Scientist: The target is an acyl carrier protein from Actinomycetes: MRSEPEIREALRRWVLAKATGLEPVELTDQTPLFEERHVRSVHLPELLLLLERLRGAPIDVEDLRPGDFRDIDTLLRRFGDARGLTA

The starting nanobody, numbered sequentially along its chain, is: QVQLQESGGGLVQAGGSLRLSCTTSGRLSPFHTDSWFRQAPGEEREFVGAITWLTGETYYADSVKGRFTISRDNAKNTFYLQMNSLKTEDTAVYYCAAIYSIVLTSRAEDYPYWGQGTQVTVSS

Predicted structure:
């Protein structure tokens, strides 16, 4: 079972790998990911697969809402394993 | 089947502001992109800006960057174009458009769904 710090670090690594114009020191857990075009929407399917792997459960696309992908904190609140997180 | 309807056009003095609205109806995929285009007399339709519905990614034409902002109100199935620091060159018919795609596109020919257009006139 992955801890919250491990999930945060995996998400941070993924964001830095995909982002353009974003230095590691600039990335916080509240940095807007798509709205500022650090991450492009074409990468959303890969992010969903990563989130499913990290949370250990599928994501139902019918439950997705605007704002769910705003920043790392939001990703953890919305998609972090509903029962596996200690935060 | 998607239907789009613009509103909010009108006459405004240069330097002023105006907000356009586009209300969408019909079945929309969460993976759609909404956009604004404009067309001045005798010109081709020009891309103004776009927003992806789900992720909120935005992109603007260089000619409006910093002056125009796209936003959305998902409760009302409405997205907006806030136009500030308007210039006479912004005079055009403004159209909203939509496509089922998470990939932003500025090409008018990629959009299958269009509104009727609303006139914006910027006087000097």
């Amino acid at each position: 079972m992955r801890s919250e710090p491990e999930i945060r670090e995996a998400l941070r690594r993924w964001v830095l790998a995909k982002a353009t114009g974003l230095e590691p020191v600039e990335l916080t857990d509240q940095t807007p990911l798509f709205e500022e075009r650090h991450v492009r929407s074409v990468h959303l399917p890969e992010l969903l697969l990563l989130l499913e792997r990290l949370r250990g459960a599928p994501i139902d696309v019918e439950d997705l809402r605007p704002g769910d992908f705003r920043d790392i904190d939001t990703l953890l609140r919305r998609f972090g394993d509903a029962r596996g997180l200690t935060a | 089947q998607v239907q789009l309807q613009e509103s909010g056009g009108g006459l405004v003095q240069a330097g002023g502001s105006l907000r356009l609205s586009c209300t969408t109806s019909g079945r929309l995929s969460p993976f759609h992109t909404d956009s604004w285009f404009r067309q001045a007399p005798g010109e081709e339709r020009e891309f103004v800006g776009a927003i992806t519905w789900l992720t909120g990614e935005t992109y603007y034409a260089d000619s409006v960057k910093g002056r125009f902002t796209i936003s959305r109100d998902n409760a009302k199935n409405t997205f907006y174009l806030q136009m500030n620091s308007l210039k006479t060159e912004d005079t055009a018919v403004y159209y909203c458009a939509a496509i089922y795609s998470i990939v932003l596109t500025s090409r008018a020919e990629d959009y299958p769904y269009w509104g009727q257009g609303t006139q914006v006139t910027v006087s000097s």

All structures and outcomes here are computed rather than measured.

Label the nanobody's Phe31Ser variant as a gain, a loss or neutral for binding.

Colleague: A large predicted loss. Phe31, in CDR1, rests against the target's Leu44 and Val61. With serine there is no reliable model of the complex, plausibly because a small polar side chain cannot cover that hydrophobic patch.

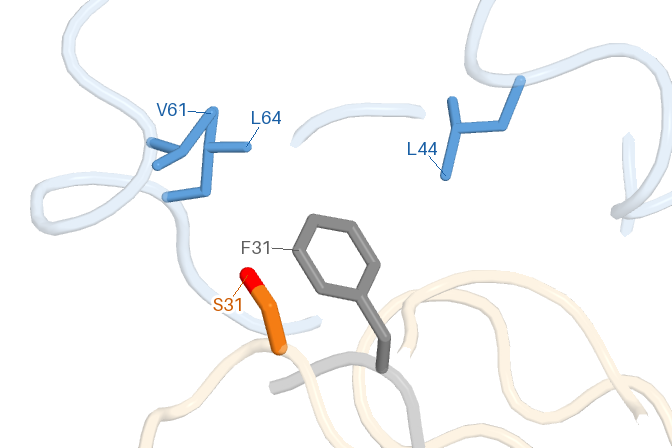
Phe31Ser, with the old side chain gray, the new one orange, and target Leu44, Val61 and Leu64 blue. Only one of the repeated predictions is pictured each time, with dashes for its possible hydrogen bonds; the text follows the consensus of the predictions, so the two can differ.

Scientist: What would you expect Thr55Ser to do to binding strength, if anything?

Colleague: Probably weaken it greatly. Thr55, in CDR2, hydrogen-bonds to target Ser41 and touches Phe34 and Leu44. Serine keeps the hydroxyl, yet the variant cannot be placed with confidence, which suggests that threonine's methyl group matters.

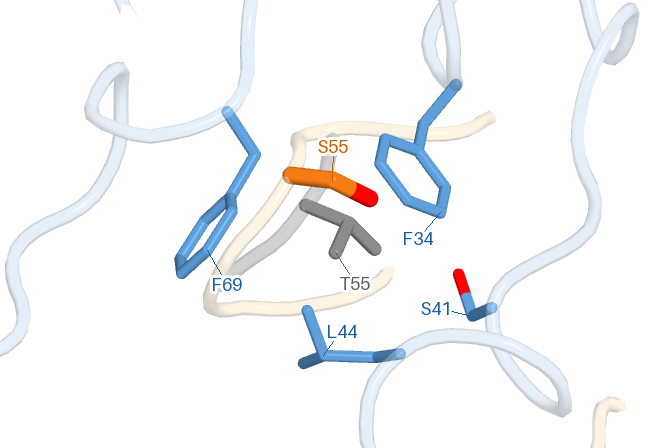
Thr55Ser laid onto the earlier design's pose, with target Phe34, Ser41, Leu44 and Phe69.

Scientist: Assess whether Phe31Ile is likely to gain or lose affinity.

Colleague: It is predicted to lose affinity, and its binding position is uncertain. Isoleucine is still hydrophobic, so the target's Leu44 and Val61 may need the reach or flat face of the aromatic ring.

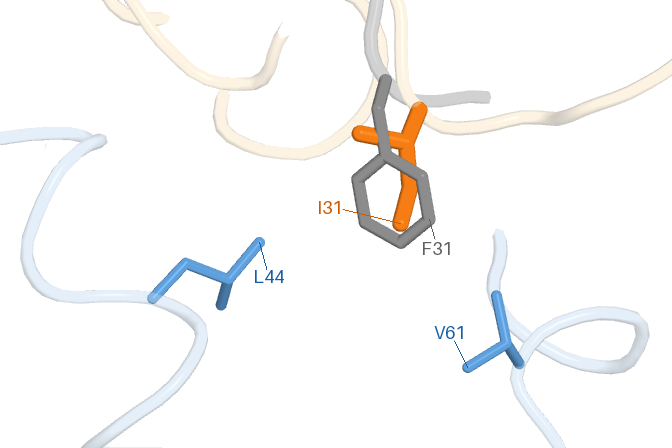
Phe31Ile beside target Leu44 and Val61.

Scientist: Does Trp53Met + Glu57His strengthen or weaken the complex?

Colleague: It weakens the modelled complex sharply, leaving no dependable arrangement. Trp53 lies against target Pro66. The binder's Glu57 forms salt bridges with target Arg37 and Arg40, touches Phe34, and hydrogen-bonds to Ser41's side chain and backbone. Losing that network could be costly, but this candidate cannot separate the two mutations.

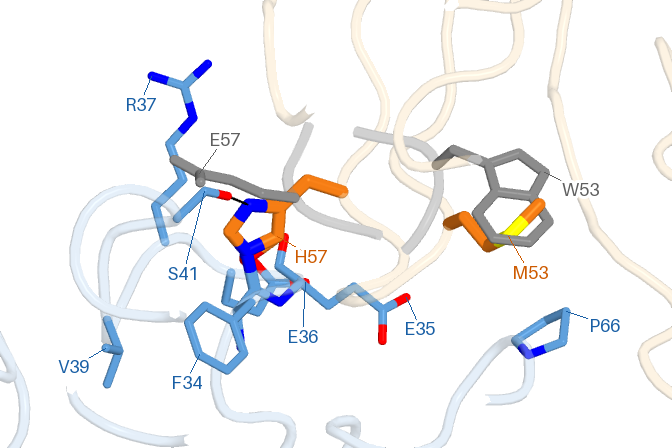
Trp53Met + Glu57His near target Phe34, Arg37, Ser41 and Pro66.

Scientist: Is Glu57Gln harmful or helpful?

Colleague: Very harmful, by the prediction, with no settled binding position. Glutamine is about glutamate's size and can hydrogen-bond, but it is neutral. That points to the value of a negative charge beside the target's two arginines.

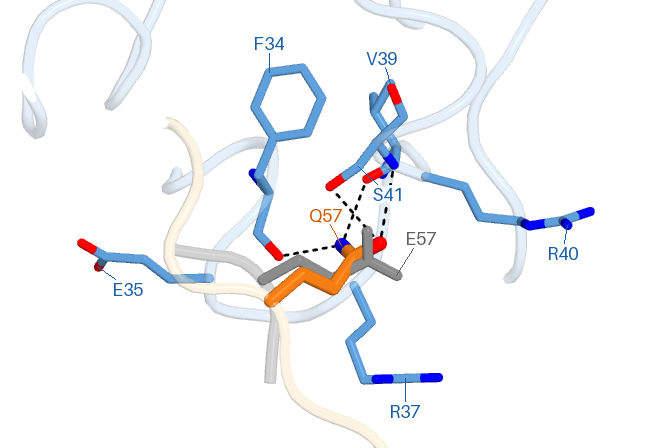
Glu57Gln among target Phe34, Arg37, Arg40 and Ser41.

Scientist: Would you call Thr55Leu a gain, a loss or neutral?

Colleague: A computed loss, without a trustworthy structure. Leucine removes the hydroxyl that bonds to target Ser41, and its longer, differently branched side chain may fit poorly against Phe34 and Leu44 there.

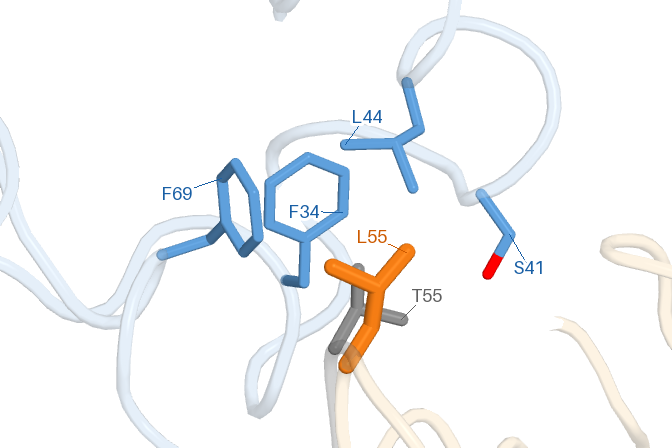
Thr55Leu with target Phe34, Ser41, Leu44 and Phe69.

Scientist: What do you expect from Leu54Phe?

Colleague: Much weaker predicted binding. Leu54, in CDR2, nestles among the target's Leu44, Leu64, Arg65 and Phe69. A rigid ring may be too bulky for that space, though the variant's placement is too uncertain to show a clash.

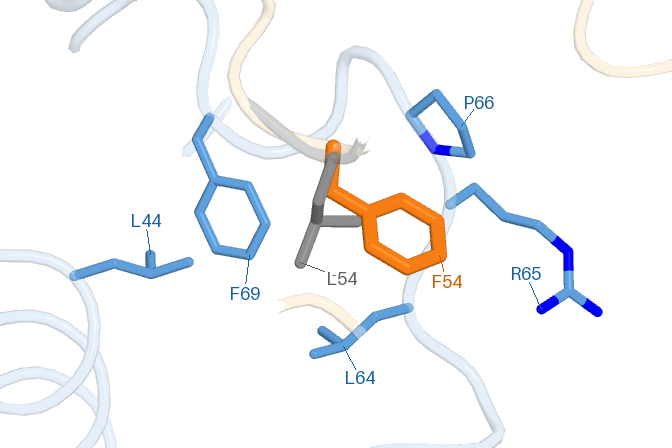
Leu54Phe among target Leu44, Leu64, Arg65, Pro66 and Phe69.

Scientist: Is Trp53Pro likely to gain or lose affinity?

Colleague: It is expected to lose a great deal, and no clear binding mode emerges. Proline removes the broad ring that covers target Pro66 and constrains the CDR2 backbone. Either could contribute.

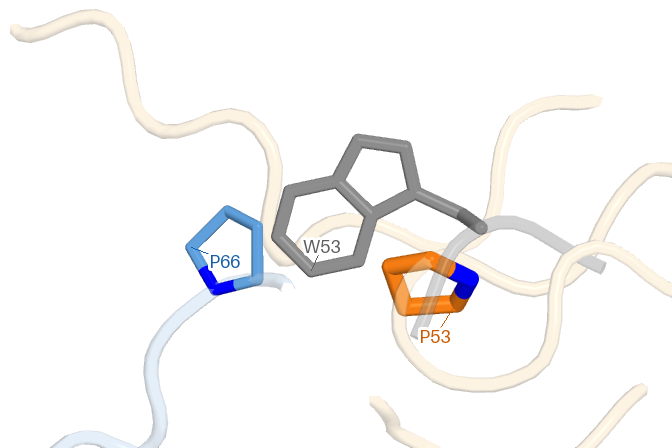
Trp53Pro beside target Pro66.

Scientist: Does Gly56Tyr + Glu57Val make the complex stronger or weaker?

Colleague: Far weaker in the prediction, with the geometry unresolved. Gly56 only grazes target Phe34 and Glu35, and tyrosine may crowd the loop. Valine cannot replace Glu57's salt bridges or side-chain hydrogen bonds. How the cost divides is unknown.

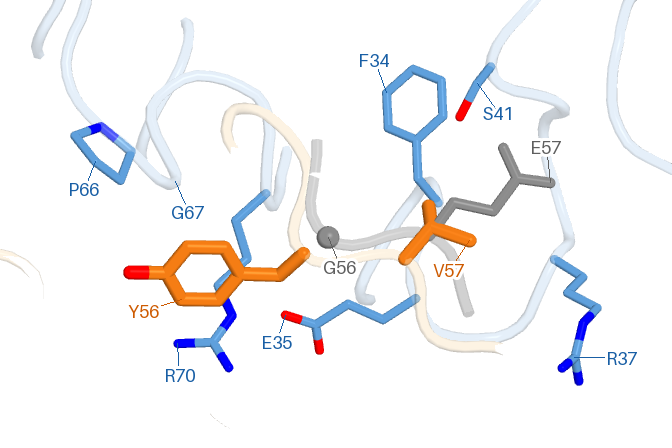
Gly56Tyr + Glu57Val near target Phe34, Glu35, Arg37 and Ser41.

Scientist: Does Glu57Thr help or harm?

Colleague: It harms predicted binding severely and yields no convincing complex. Threonine is shorter than glutamate and uncharged, so its hydroxyl is presumably a poor substitute for a carboxylate reaching target Arg37, Arg40 and Ser41.

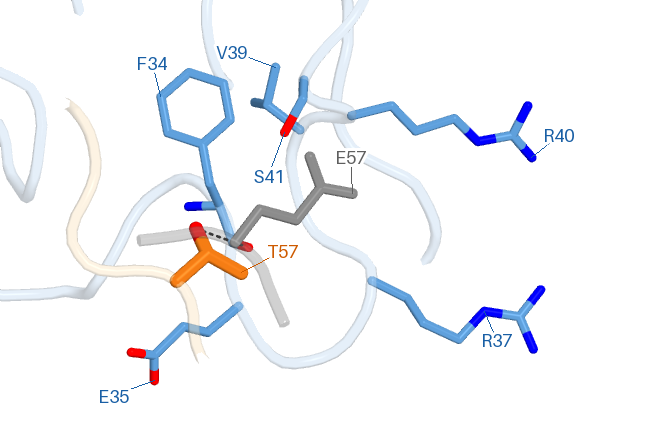
Glu57Thr with target Phe34, Arg37, Arg40 and Ser41.

Scientist: Label Thr52Ser + Thr55Val as gain, loss or neutral.

Colleague: About neutral, as computed, so neither is kept. Binder position 52 only brushes target Ser41 with either side chain. Val55 gives up the hydrogen bond but sits against target Phe34, Ser41, Leu44 and Phe69. Valine shares threonine's shape, unlike serine or leucine, so shape may matter more than the hydroxyl at 55, although the paired mutation clouds that inference.

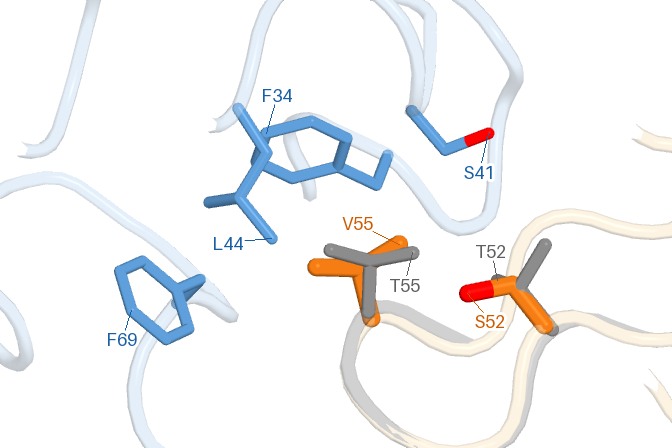
Thr52Ser + Thr55Val beside target Phe34, Ser41, Leu44 and Phe69.

Scientist: What would Leu54Phe + Thr55Lys do to binding strength?

Colleague: I would expect it to fall steeply, and the binder has no reliable placement. Leu54Phe is already very unfavorable alone, so lysine's share is unclear, though a long charged chain seems ill suited to the target's Phe34 and Leu44. The starting nanobody is still the best design so far.

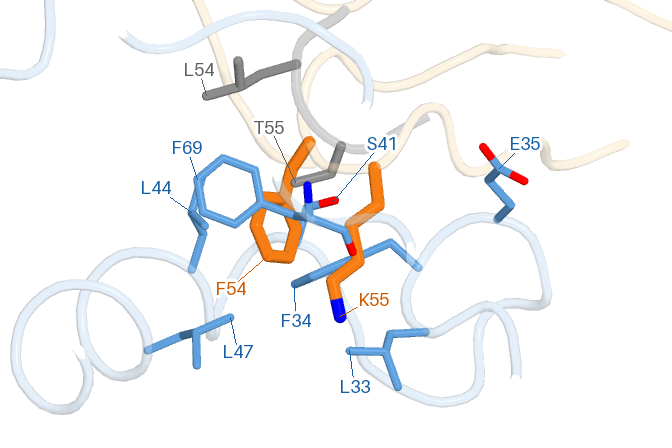
Leu54Phe + Thr55Lys laid onto the earlier design's pose, with target Phe34, Ser41, Leu44 and Phe69.

Scientist: Assess whether Thr52Val is likely to gain or lose affinity.

Colleague: It is predicted to gain a great deal. Where Thr52 in CDR2 scarcely reaches target Ser41, valine settles against it. Swapping a hydroxyl for a methyl preserves the branched shape and may improve packing while avoiding burial of a polar group. This becomes the best design so far.

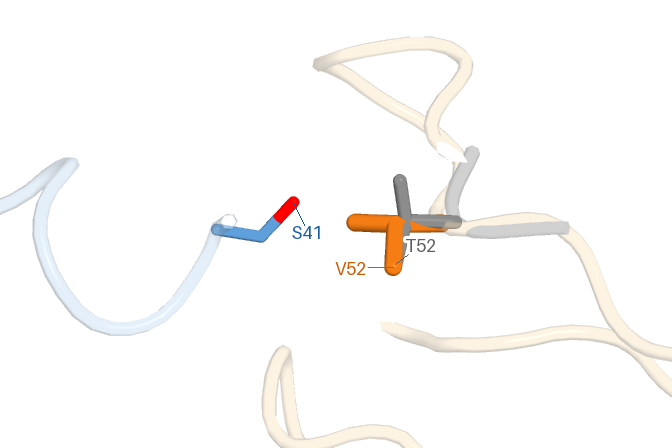
Thr52Val beside target Ser41.

Scientist: With Val52 in the binder, does Glu57Gln strengthen or weaken the complex?

Colleague: It weakens the predicted complex, so glutamate stays. Gln57 hydrogen-bonds to the backbone of target Phe34, Val39 and Ser41 and to Ser41's side chain, but the salt bridge to Arg37 disappears. Elsewhere, binder Leu54, Thr55 and Thr58 gain contacts, while binder Ile102 leaves target Ser41. The new interactions apparently cannot make up for the missing charge.

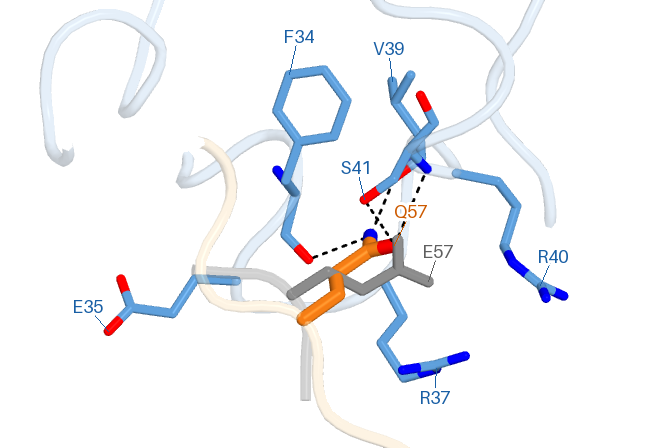
Glu57Gln among target Phe34, Arg37, Val39, Arg40 and Ser41.

Scientist: Is Val103Glu harmful or helpful?

Colleague: Helpful, according to the prediction. This CDR3 position touches target Val42 both before and after, with no new salt bridge, so the contacts do not explain the gain. Glu103 joins Val52 in the best design so far.

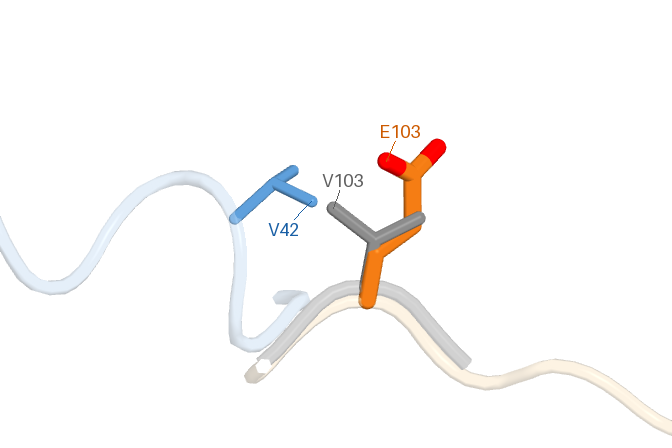
Val103Glu beside target Val42.

Scientist: Is Trp53Tyr a gain, a loss or neutral?

Colleague: Roughly neutral in the model, so tryptophan stays. Tyrosine lies against target Pro66 as tryptophan does, suggesting that either aromatic face can serve. Meanwhile, binder Tyr59 picks up contact with target Arg37, and binder Arg72 loses touch with target Pro66.

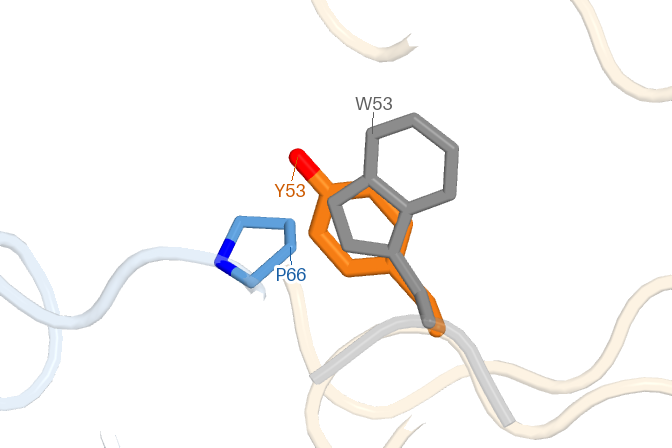
Trp53Tyr beside target Pro66.

Scientist: What would you expect Leu54Pro to do to binding?

Colleague: Weaken it, going by the prediction, so leucine stays. In the best design so far, Leu54 reaches target Leu44, Leu64, Arg65, Pro66 and Phe69. Proline retains only Leu44 and Phe69, and probably underfills the site. A new hydrogen bond from binder Thr58 to the backbone of target Glu35, and contact between binder Tyr59 and target Arg37, do not appear to compensate.

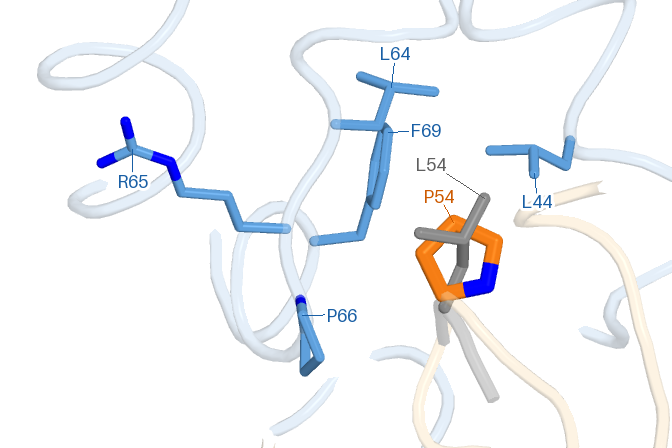
Leu54Pro among target Leu44, Leu64, Arg65, Pro66 and Phe69.

Scientist: Is Leu28Pro + Ile102Val likely to gain or lose affinity?

Colleague: It is predicted to gain affinity, and both mutations are kept. Position 28, in CDR1, has no consistent contact with the target as either residue. Val102, in CDR3, meets target Ser41 and Pro45 just as isoleucine does. Proline might stiffen its loop, or valine might fit more comfortably, but the contacts offer no explanation and neither mutation is tested alone.

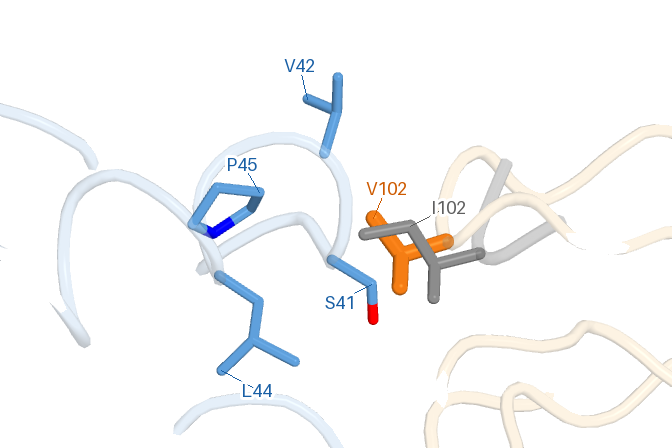
Ile102Val with target Ser41, Val42, Leu44 and Pro45.

Scientist: Which design is best overall?

Colleague: The one carrying Leu28Pro + Thr52Val + Ile102Val + Val103Glu. It has a confidently modelled interface and is predicted to bind far better than the starting nanobody. Its sequence is: QVQLQESGGGLVQAGGSLRLSCTTSGRPSPFHTDSWFRQAPGEEREFVGAIVWLTGETYYADSVKGRFTISRDNAKNTFYLQMNSLKTEDTAVYYCAAIYSVELTSRAEDYPYWGQGTQVTVSS

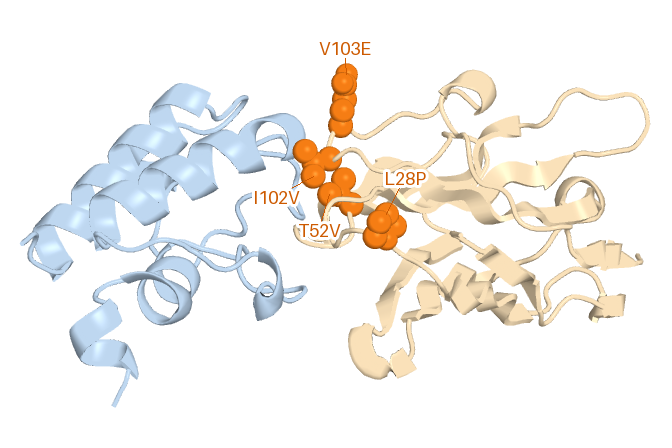
The whole final complex, with the target pale blue, the binder pale orange and the side chains that differ from the start as orange spheres.

Scientist: What does this target want from a binder?

Colleague: The predictions favor an interface centered on CDR2 that combines closely fitted hydrophobic side chains with a charged anchor. That anchor is Glu57, which pairs with target Arg37 and Arg40 and hydrogen-bonds to Ser41. The binder's Leu54 suits the space among target Leu44, Leu64, Arg65 and Phe69. Position 55 appears to need a small beta-branched residue, threonine or perhaps valine, against target Phe34 and Leu44. At 52, valine is strongly favored over threonine beside target Ser41.

Aromatic rings are favored at two binder positions: phenylalanine at 31, covering target Leu44, Leu48, Val61 and Leu64 in the final model, and tryptophan or tyrosine at 53, over target Pro66. The binder's Pro28 and Val102 are supported only as a pair. Its Glu103 is favored too, although it is not among the final model's main contacts.

The predictions argue against removing the charge at 57, replacing the ring at 31 with serine or isoleucine, putting proline at 53 or 54, enlarging 54 to phenylalanine, or making 55 smaller or longer.